Student: The target is a bacterial GIY-YIG nuclease family protein, possibly one domain of it: MTYFVYVLRSERDGRCYTGITDNPERRLRQHNKGNSATPSTKNRGPFVLMHKERVANRCIARKREKYLKSGIGREFLKKKYAPL

The starting design is a 69-residue minibinder: MSKREEIAKLANEFESLLIENGYYESPDPLIDEAFDIISQAEWADEEYLDEYIKFLKKNIKKLKKKINQ

Structure prediction before any mutation:
């Protein structure tokens, strides 16, 4: 089964949200409708899908998610998605 | 114990229970939400810590009841 690590960006506050899922588009819709139980995305919508990575399984996705949330991982995302 | 230490302990407990009981490879969308909660609690801003502690405890209790059935 295919899994993803994904990063959303809040259009309201510009801050990112990183998660794992088998369907990033479904999770994006859940967060944008406010139907997620996750307190950190409450009242922060709308979100846009900024980044996704396809991985083999949830274990690998979880490991990659922890990296992307780290200081080094945040620098990686800034380099990839910043114009300069 | 600080709130961040309590969250780390609860998140590890919840993730271990999920893995040990075969939910890690489950395609169930509700399992996606469970892992999302674990991940977000570990990195939550200070203003959300109390809510995440409460939510982790509730979900751990629910999972333990399910396992014991």
């Amino acid at each position: 089964m295919t899994y993803f690590v994904y990063v959303l960006r809040s259009e309201r506050d510009g801050r990112c949200y990183t998660g794992i899922t088998d369907n990033p588009e479904r999770r994006l819709r859940q967060h944008n409708k406010g139907n997620s139980a996750t307190p950190s995305t409450k009242n922060r919508g709308p979100f846009v899908l900024m980044h996704k990575e396809r991985v083999a399984n949830r274990c690998i996705a979880r490991k990659r998610e922890k990296y992307l949330k780290s200081g080094i991982g945040r620098e990686f995302l800034k380099k990839k998605y910043a114009p300069l | 114990m600080s709130k961040r230490e309590e969250i780390a302990k609860l998140a590890n407990e919840f993730e271990s229970l999920l893995i040990e009981n075969g939910y890690y490879e489950s395609p169930d969308p509700l399992i996606d939400e469970a892992f999302d909660i674990i991940s977000q609690a570990e990195w939550a801003d200070e203003e959300y810590l109390d809510e995440y502690i409460k939510f982790l405890k509730k979900n751990i209790k629910k999972l333990k009841k399910k396992i014991n059935q």

How does it sit on the target?

Tutor: It has no reliable placement. All structures and outcomes here are computed predictions, and real binding may differ. Each trial edits the best design so far, called the parent.

Student: True or false: D32A, in helix 2, makes the binder weaker.

Tutor: False; predicted binding barely shifts. Removing this acid leaves the binder unplaced, and the parent stays.

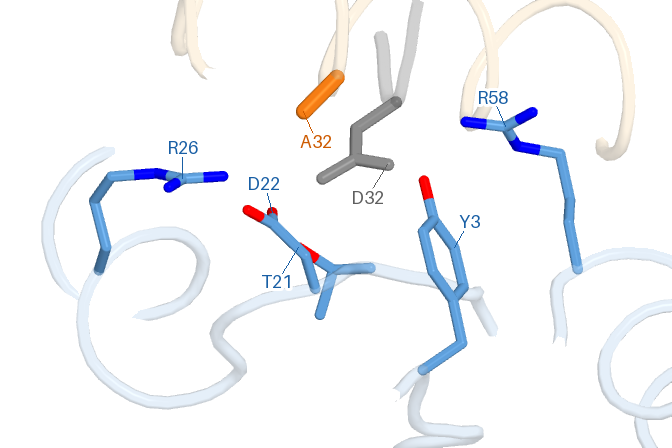
D32A near target Tyr3, Asp22 and Arg26, with the old side chain gray, the new one orange and target residues blue. Only one of the repeated predictions is pictured each time, with dashes for its possible hydrogen bonds; the text follows the consensus of the predictions, so the two can differ.

Student: What's the effect of Q40E with W43A, both in helix 2?

Tutor: Neutral, by prediction. Adding an acid and removing a large ring yields no settled pose, so neither edit is kept.

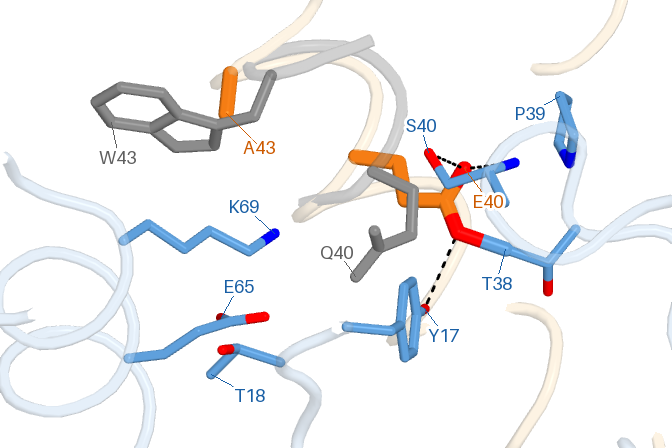
Q40E and W43A near target Tyr17, Thr38 and Lys69.

Student: Which way does affinity move with Q40E plus Y48D, in helix 3?

Tutor: Nowhere; it is expected to stay put. With two extra acids the placement remains uncertain, and the parent stands.

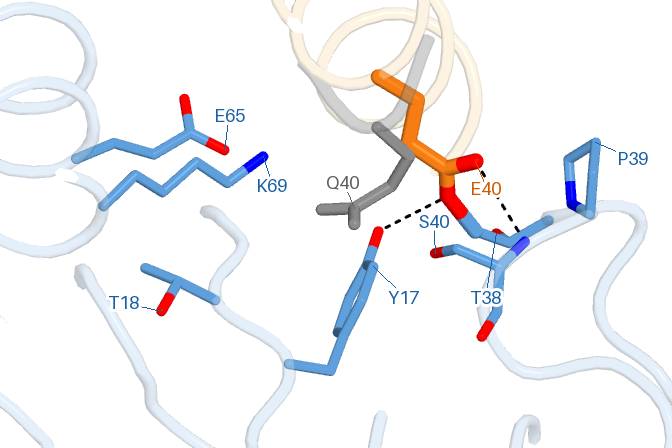
Q40E near target Thr18, Pro39 and Ser40.

Student: Can I order D36V, in helix 2, without worrying about losing binding?

Tutor: Yes, predicted binding holds steady, though from an unplaced start. The small hydrophobic side chain settles nothing and is not kept.

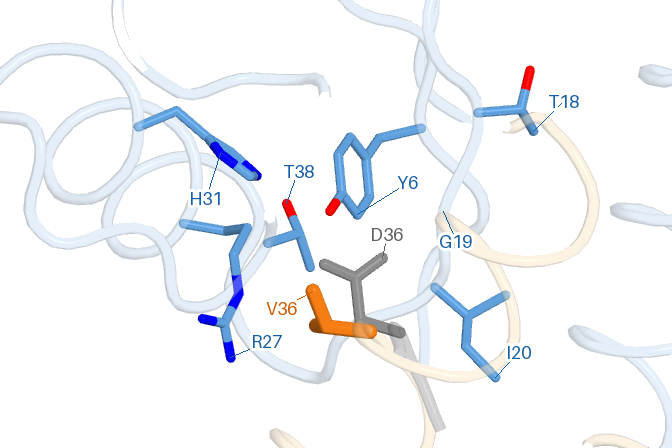
D36V near target Ile20, Arg27 and Thr38.

Student: Is Q40E alone an upgrade or a downgrade?

Tutor: Neither; the prediction is a sideways move. There is still no dependable interface, and the parent is unchanged.

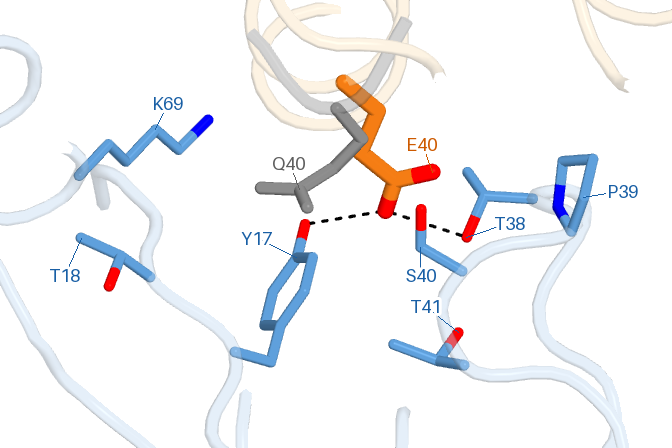
Q40E near target Tyr17, Thr38 and Ser40.

Student: True or false: D36L weakens binding.

Tutor: False, it is predicted to strengthen it. The binder now takes a definite pose, with Leu36 against target Arg27 and Thr38. Since valine does not achieve this, leucine's longer reach or shape probably matters beyond removing the charge. This becomes the parent.

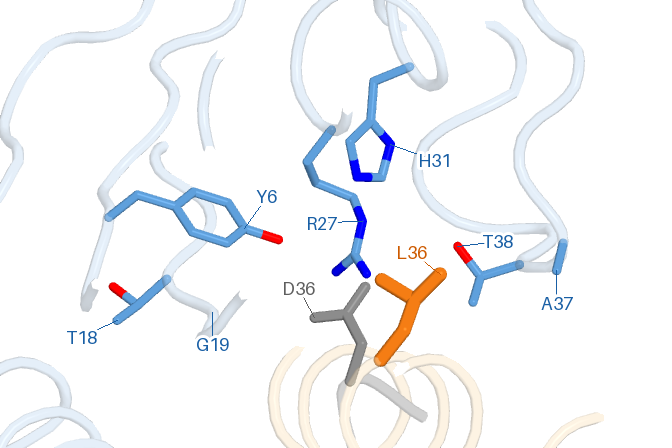
D36L near target Arg27, His31 and Thr38.

Student: What's the effect of D32Y?

Tutor: Negative, and the predicted loss is large. Binder Asp32 forms salt bridges with target Arg26 and Arg27, despite the target's Asp22 nearby. Neutral, bulky tyrosine cannot replace those bridges, which may be why the pose becomes uncertain.

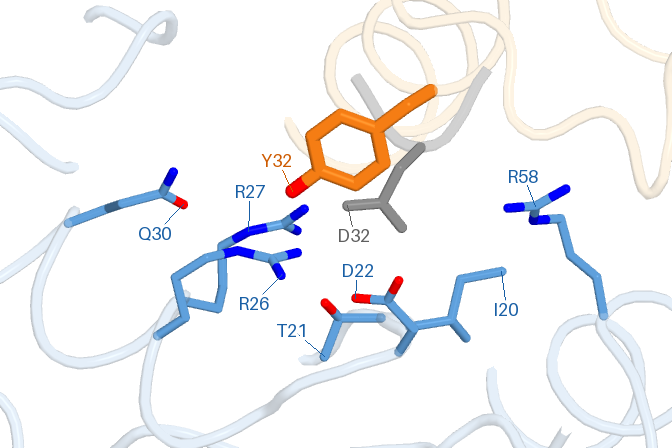
D32Y laid onto the parent's pose, near target Asp22, Arg26 and Arg27.

Student: Which direction does affinity take with Q40E on this parent?

Tutor: Downward, in the prediction. Binder Gln40 rests against target Thr38 and hydrogen-bonds to target Ser40; with glutamate, no clear pose remains. The site may prefer a neutral amide, which can also donate hydrogen bonds.

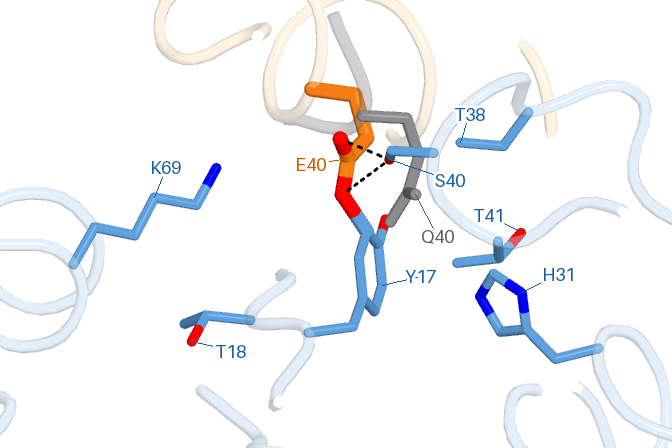
Q40E near target His31, Thr38 and Ser40.

Student: Can I safely order Y24F with E25D, in the loop before helix 2?

Tutor: No, binding is expected to drop. Binder Tyr24 lies against target Arg58 and Cys59, while Glu25 hydrogen-bonds to their backbone. The variant loses its defined placement. The missing hydroxyl, the shorter acid or both could be responsible.

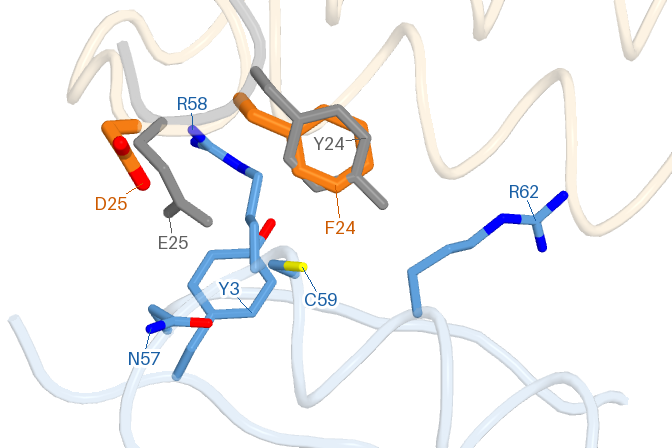
Y24F and E25D near target Asn57, Arg58 and Cys59.

Student: Is N59E, in helix 3, an upgrade or a downgrade?

Tutor: A predicted downgrade, with no reliable pose. Binder Asn59 has no consistent contact with the target, so the contacts don't explain it.

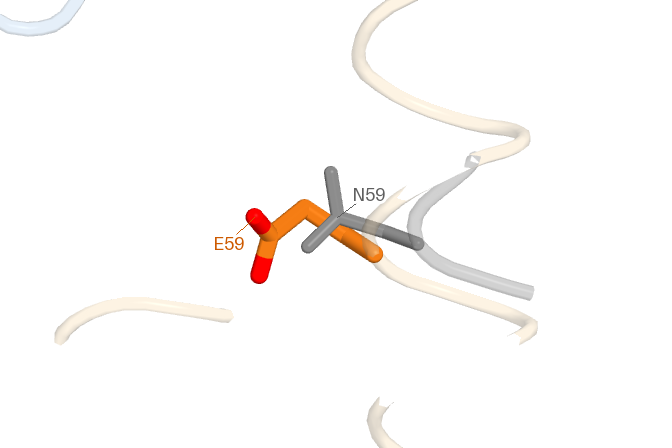
N59E, with no target residue close enough to draw.

Student: True or false: S39D, in helix 2, makes a weaker binder.

Tutor: True, it is modelled as far weaker, and its placement is lost. Binder Ser39 hydrogen-bonds to target Glu65, Lys69 and the backbone of Thr18. Aspartate probably crowds this polar spot and repels Glu65.

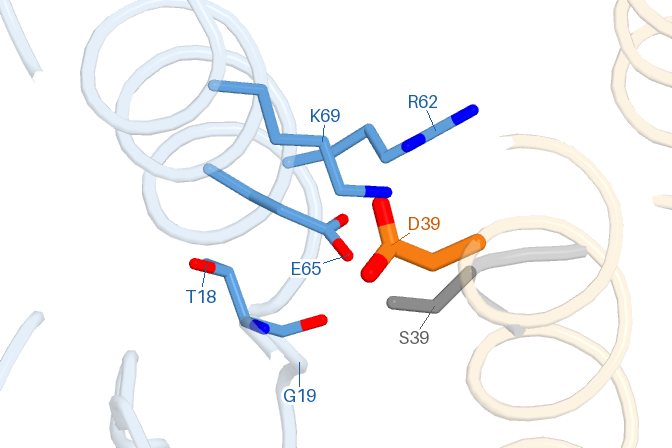
S39D laid onto the parent's pose, near target Thr18, Glu65 and Lys69.

Student: What does Y52Q, in helix 3, do for binding?

Tutor: Negative, with a steep predicted fall. Binder Tyr52 covers target Thr38, Pro39 and Ser40, hydrogen-bonding to that serine's side chain and backbone. Glutamine can hydrogen-bond too, yet gives no settled pose, suggesting that the ring matters.

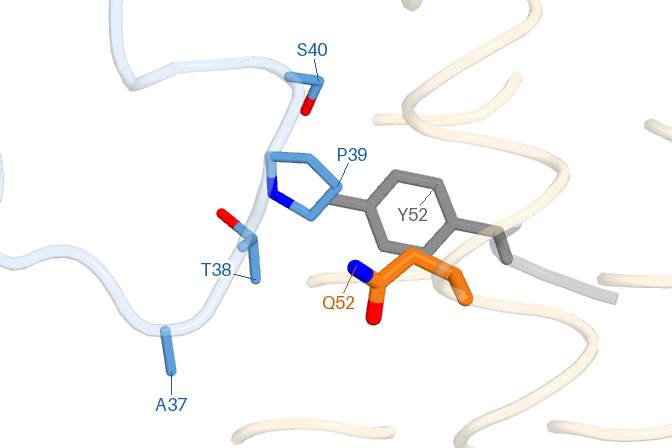
Y52Q laid onto the parent's pose, near target Thr38, Pro39 and Ser40.

Student: Where does affinity go with Y52S?

Tutor: Sharply downward, as computed, again without a clear pose. Serine retains a hydroxyl but lacks tyrosine's reach and packing surface. Both replacements point to a need for the large aromatic side chain.

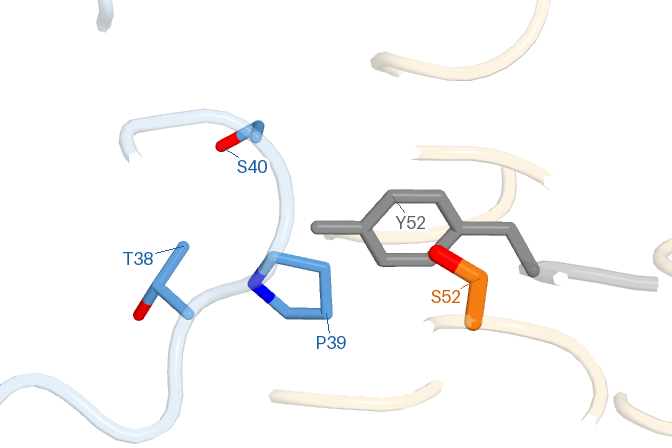
Y52S near target Thr38, Pro39 and Ser40.

Student: Can I order F55L, in helix 3, without losing binding?

Tutor: Yes, binding is predicted to improve. Binder Phe55 only grazes target Ala37, while Leu55 brushes both Ala37 and Pro39. The smaller side chain may fit better, though such light contacts explain little. F55L joins D36L in the parent.

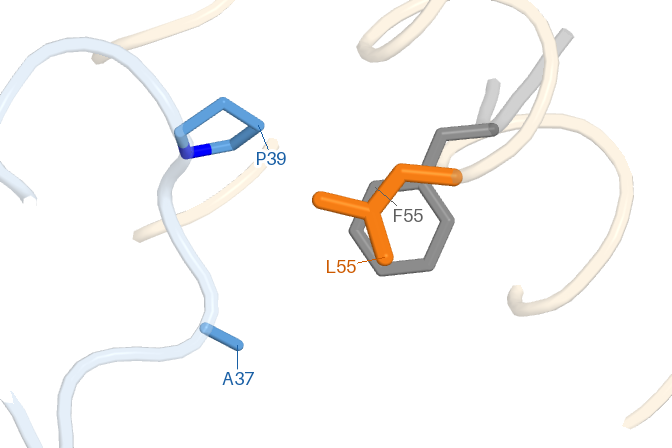
F55L near target Ala37 and Pro39.

Student: Upgrade or downgrade: F35W, in helix 2?

Tutor: A large predicted downgrade. Binder Phe35 nestles against target Ile20, Arg58 and Arg62, whereas tryptophan keeps only Arg58. Binder Glu15 gains a salt bridge to Arg58, but binder Tyr24 loses its hold on target Arg58 and Cys59. The bigger ring seems to disturb the neighbouring interface.

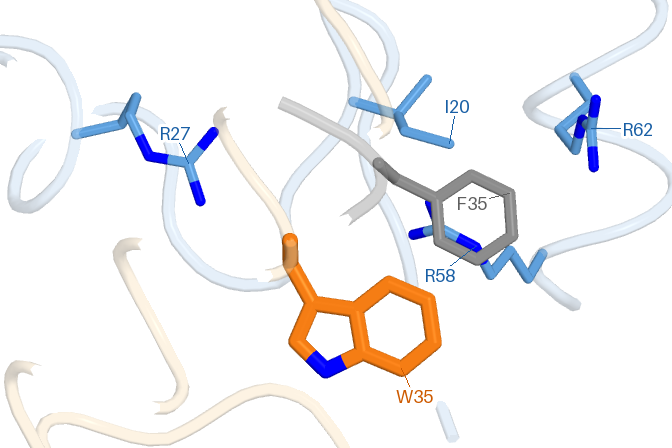
F35W near target Ile20, Arg58 and Arg62.

Student: True or false: E33S, in helix 2, weakens binding.

Tutor: True, predicted binding is much weaker and the pose becomes uncertain. Binder Glu33 merely skims target Ala37, so its contacts don't account for the loss.

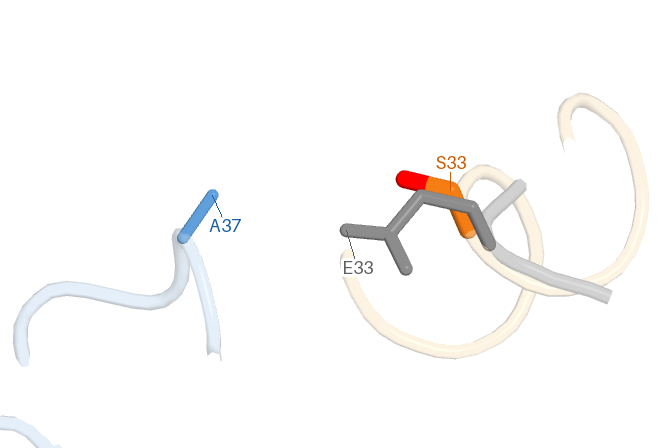
E33S near target Ala37.

Student: What's the effect of L36V with I38M, both in helix 2?

Tutor: Negative, by prediction. Binder Val36 meets target Ile20 instead of Arg27 and Thr38, while position 38 hardly reaches target Arg62 either way. Binder Asp32 gains a bridge to target Arg58 and binder Gln40 picks up target Tyr17, but the binder's Tyr24 and Glu25 lose contacts. Shorter valine may shift the interface, though the two edits aren't separated here.

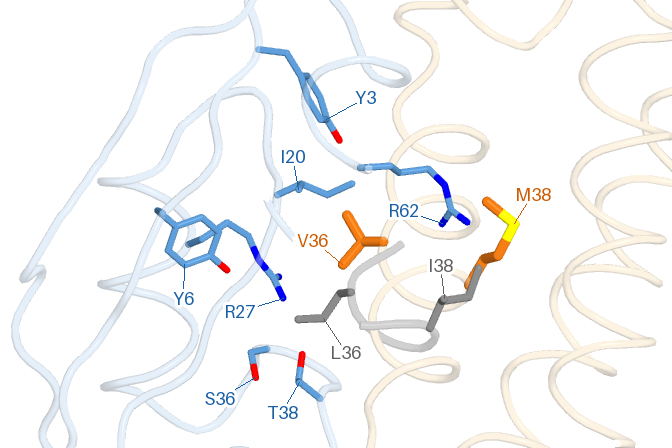
L36V and I38M near target Ile20, Arg27, Thr38 and Arg62.

Student: Which direction does affinity move with D32E and E33D together?

Tutor: Upward, by a large predicted margin. Binder Glu32 keeps aspartate's links to target Tyr3, Arg26 and Arg27, and adds a hydrogen bond to Thr21 and a salt bridge to Arg58, though still near the target's Asp22. Binder position 33 goes from grazing target Ala37 to grazing Arg27.

Elsewhere, binder Leu55 settles against target Pro39. There are apparent costs: binder Phe35 leaves target Arg62, binder Ser39 loses some hydrogen bonding, and binder Glu42 approaches the like-charged target Glu65. The extra reach of Glu32 plausibly helps, but neither edit is tested alone. Both are kept.

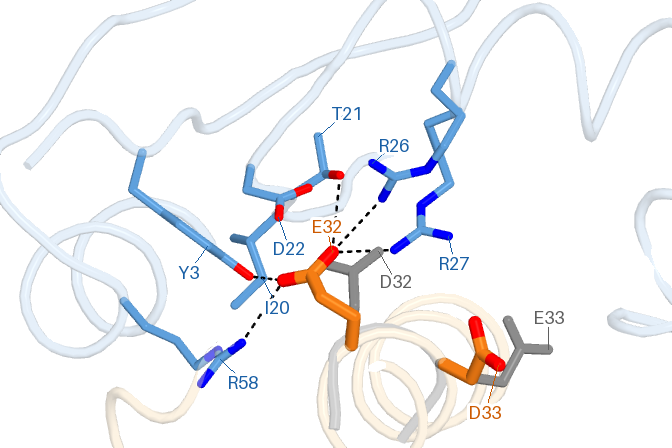
D32E and E33D near target Tyr3, Thr21, Arg26, Arg27 and Arg58.

Student: Which design is best overall?

Tutor: The one carrying D32E, E33D, D36L and F55L: MSKREEIAKLANEFESLLIENGYYESPDPLIEDAFLIISQAEWADEEYLDEYIKLLKKNIKKLKKKINQ

It is predicted to bind far better than the start, with a confidently modelled interface.

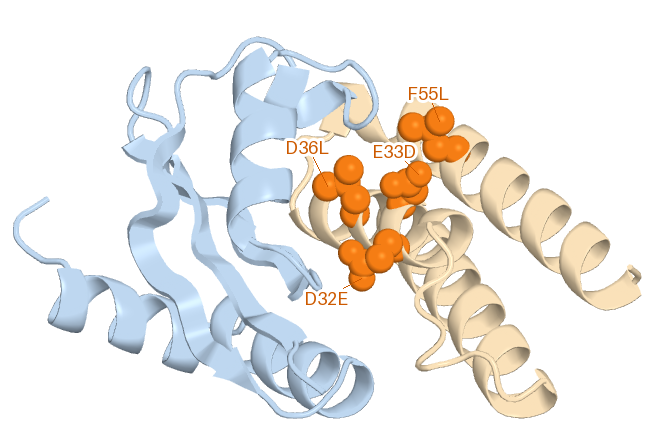
The final complex, with the target pale blue, the binder pale orange and side chains that differ from the start as orange spheres.

Student: What does this target want from a binder?

Tutor: The predictions favor a helix 2 that combines fitted hydrophobic side chains with polar partners. Leu36 lies against target Arg27, His31 and Thr38, and Phe35 against target Ile20 and Arg58. An acid at binder position 32 meets the target's arginines, best as Glu32 paired with Asp33. Small Ser39 and neutral Gln40 supply hydrogen bonds.

On either side, they favor the binder's Tyr24 and Glu25 against target Arg58 and Cys59, and its aromatic Tyr52 with Leu55 around target Pro39.

They disfavor aspartate or valine at binder position 36, tryptophan at 35, tyrosine at 32, serine at 33, smaller polar residues at 52, and Y24F combined with E25D. Although the target site is rich in arginine, acids need the right location: new ones at binder positions 39, 40 and 59 all lower predicted binding once the binder has a pose.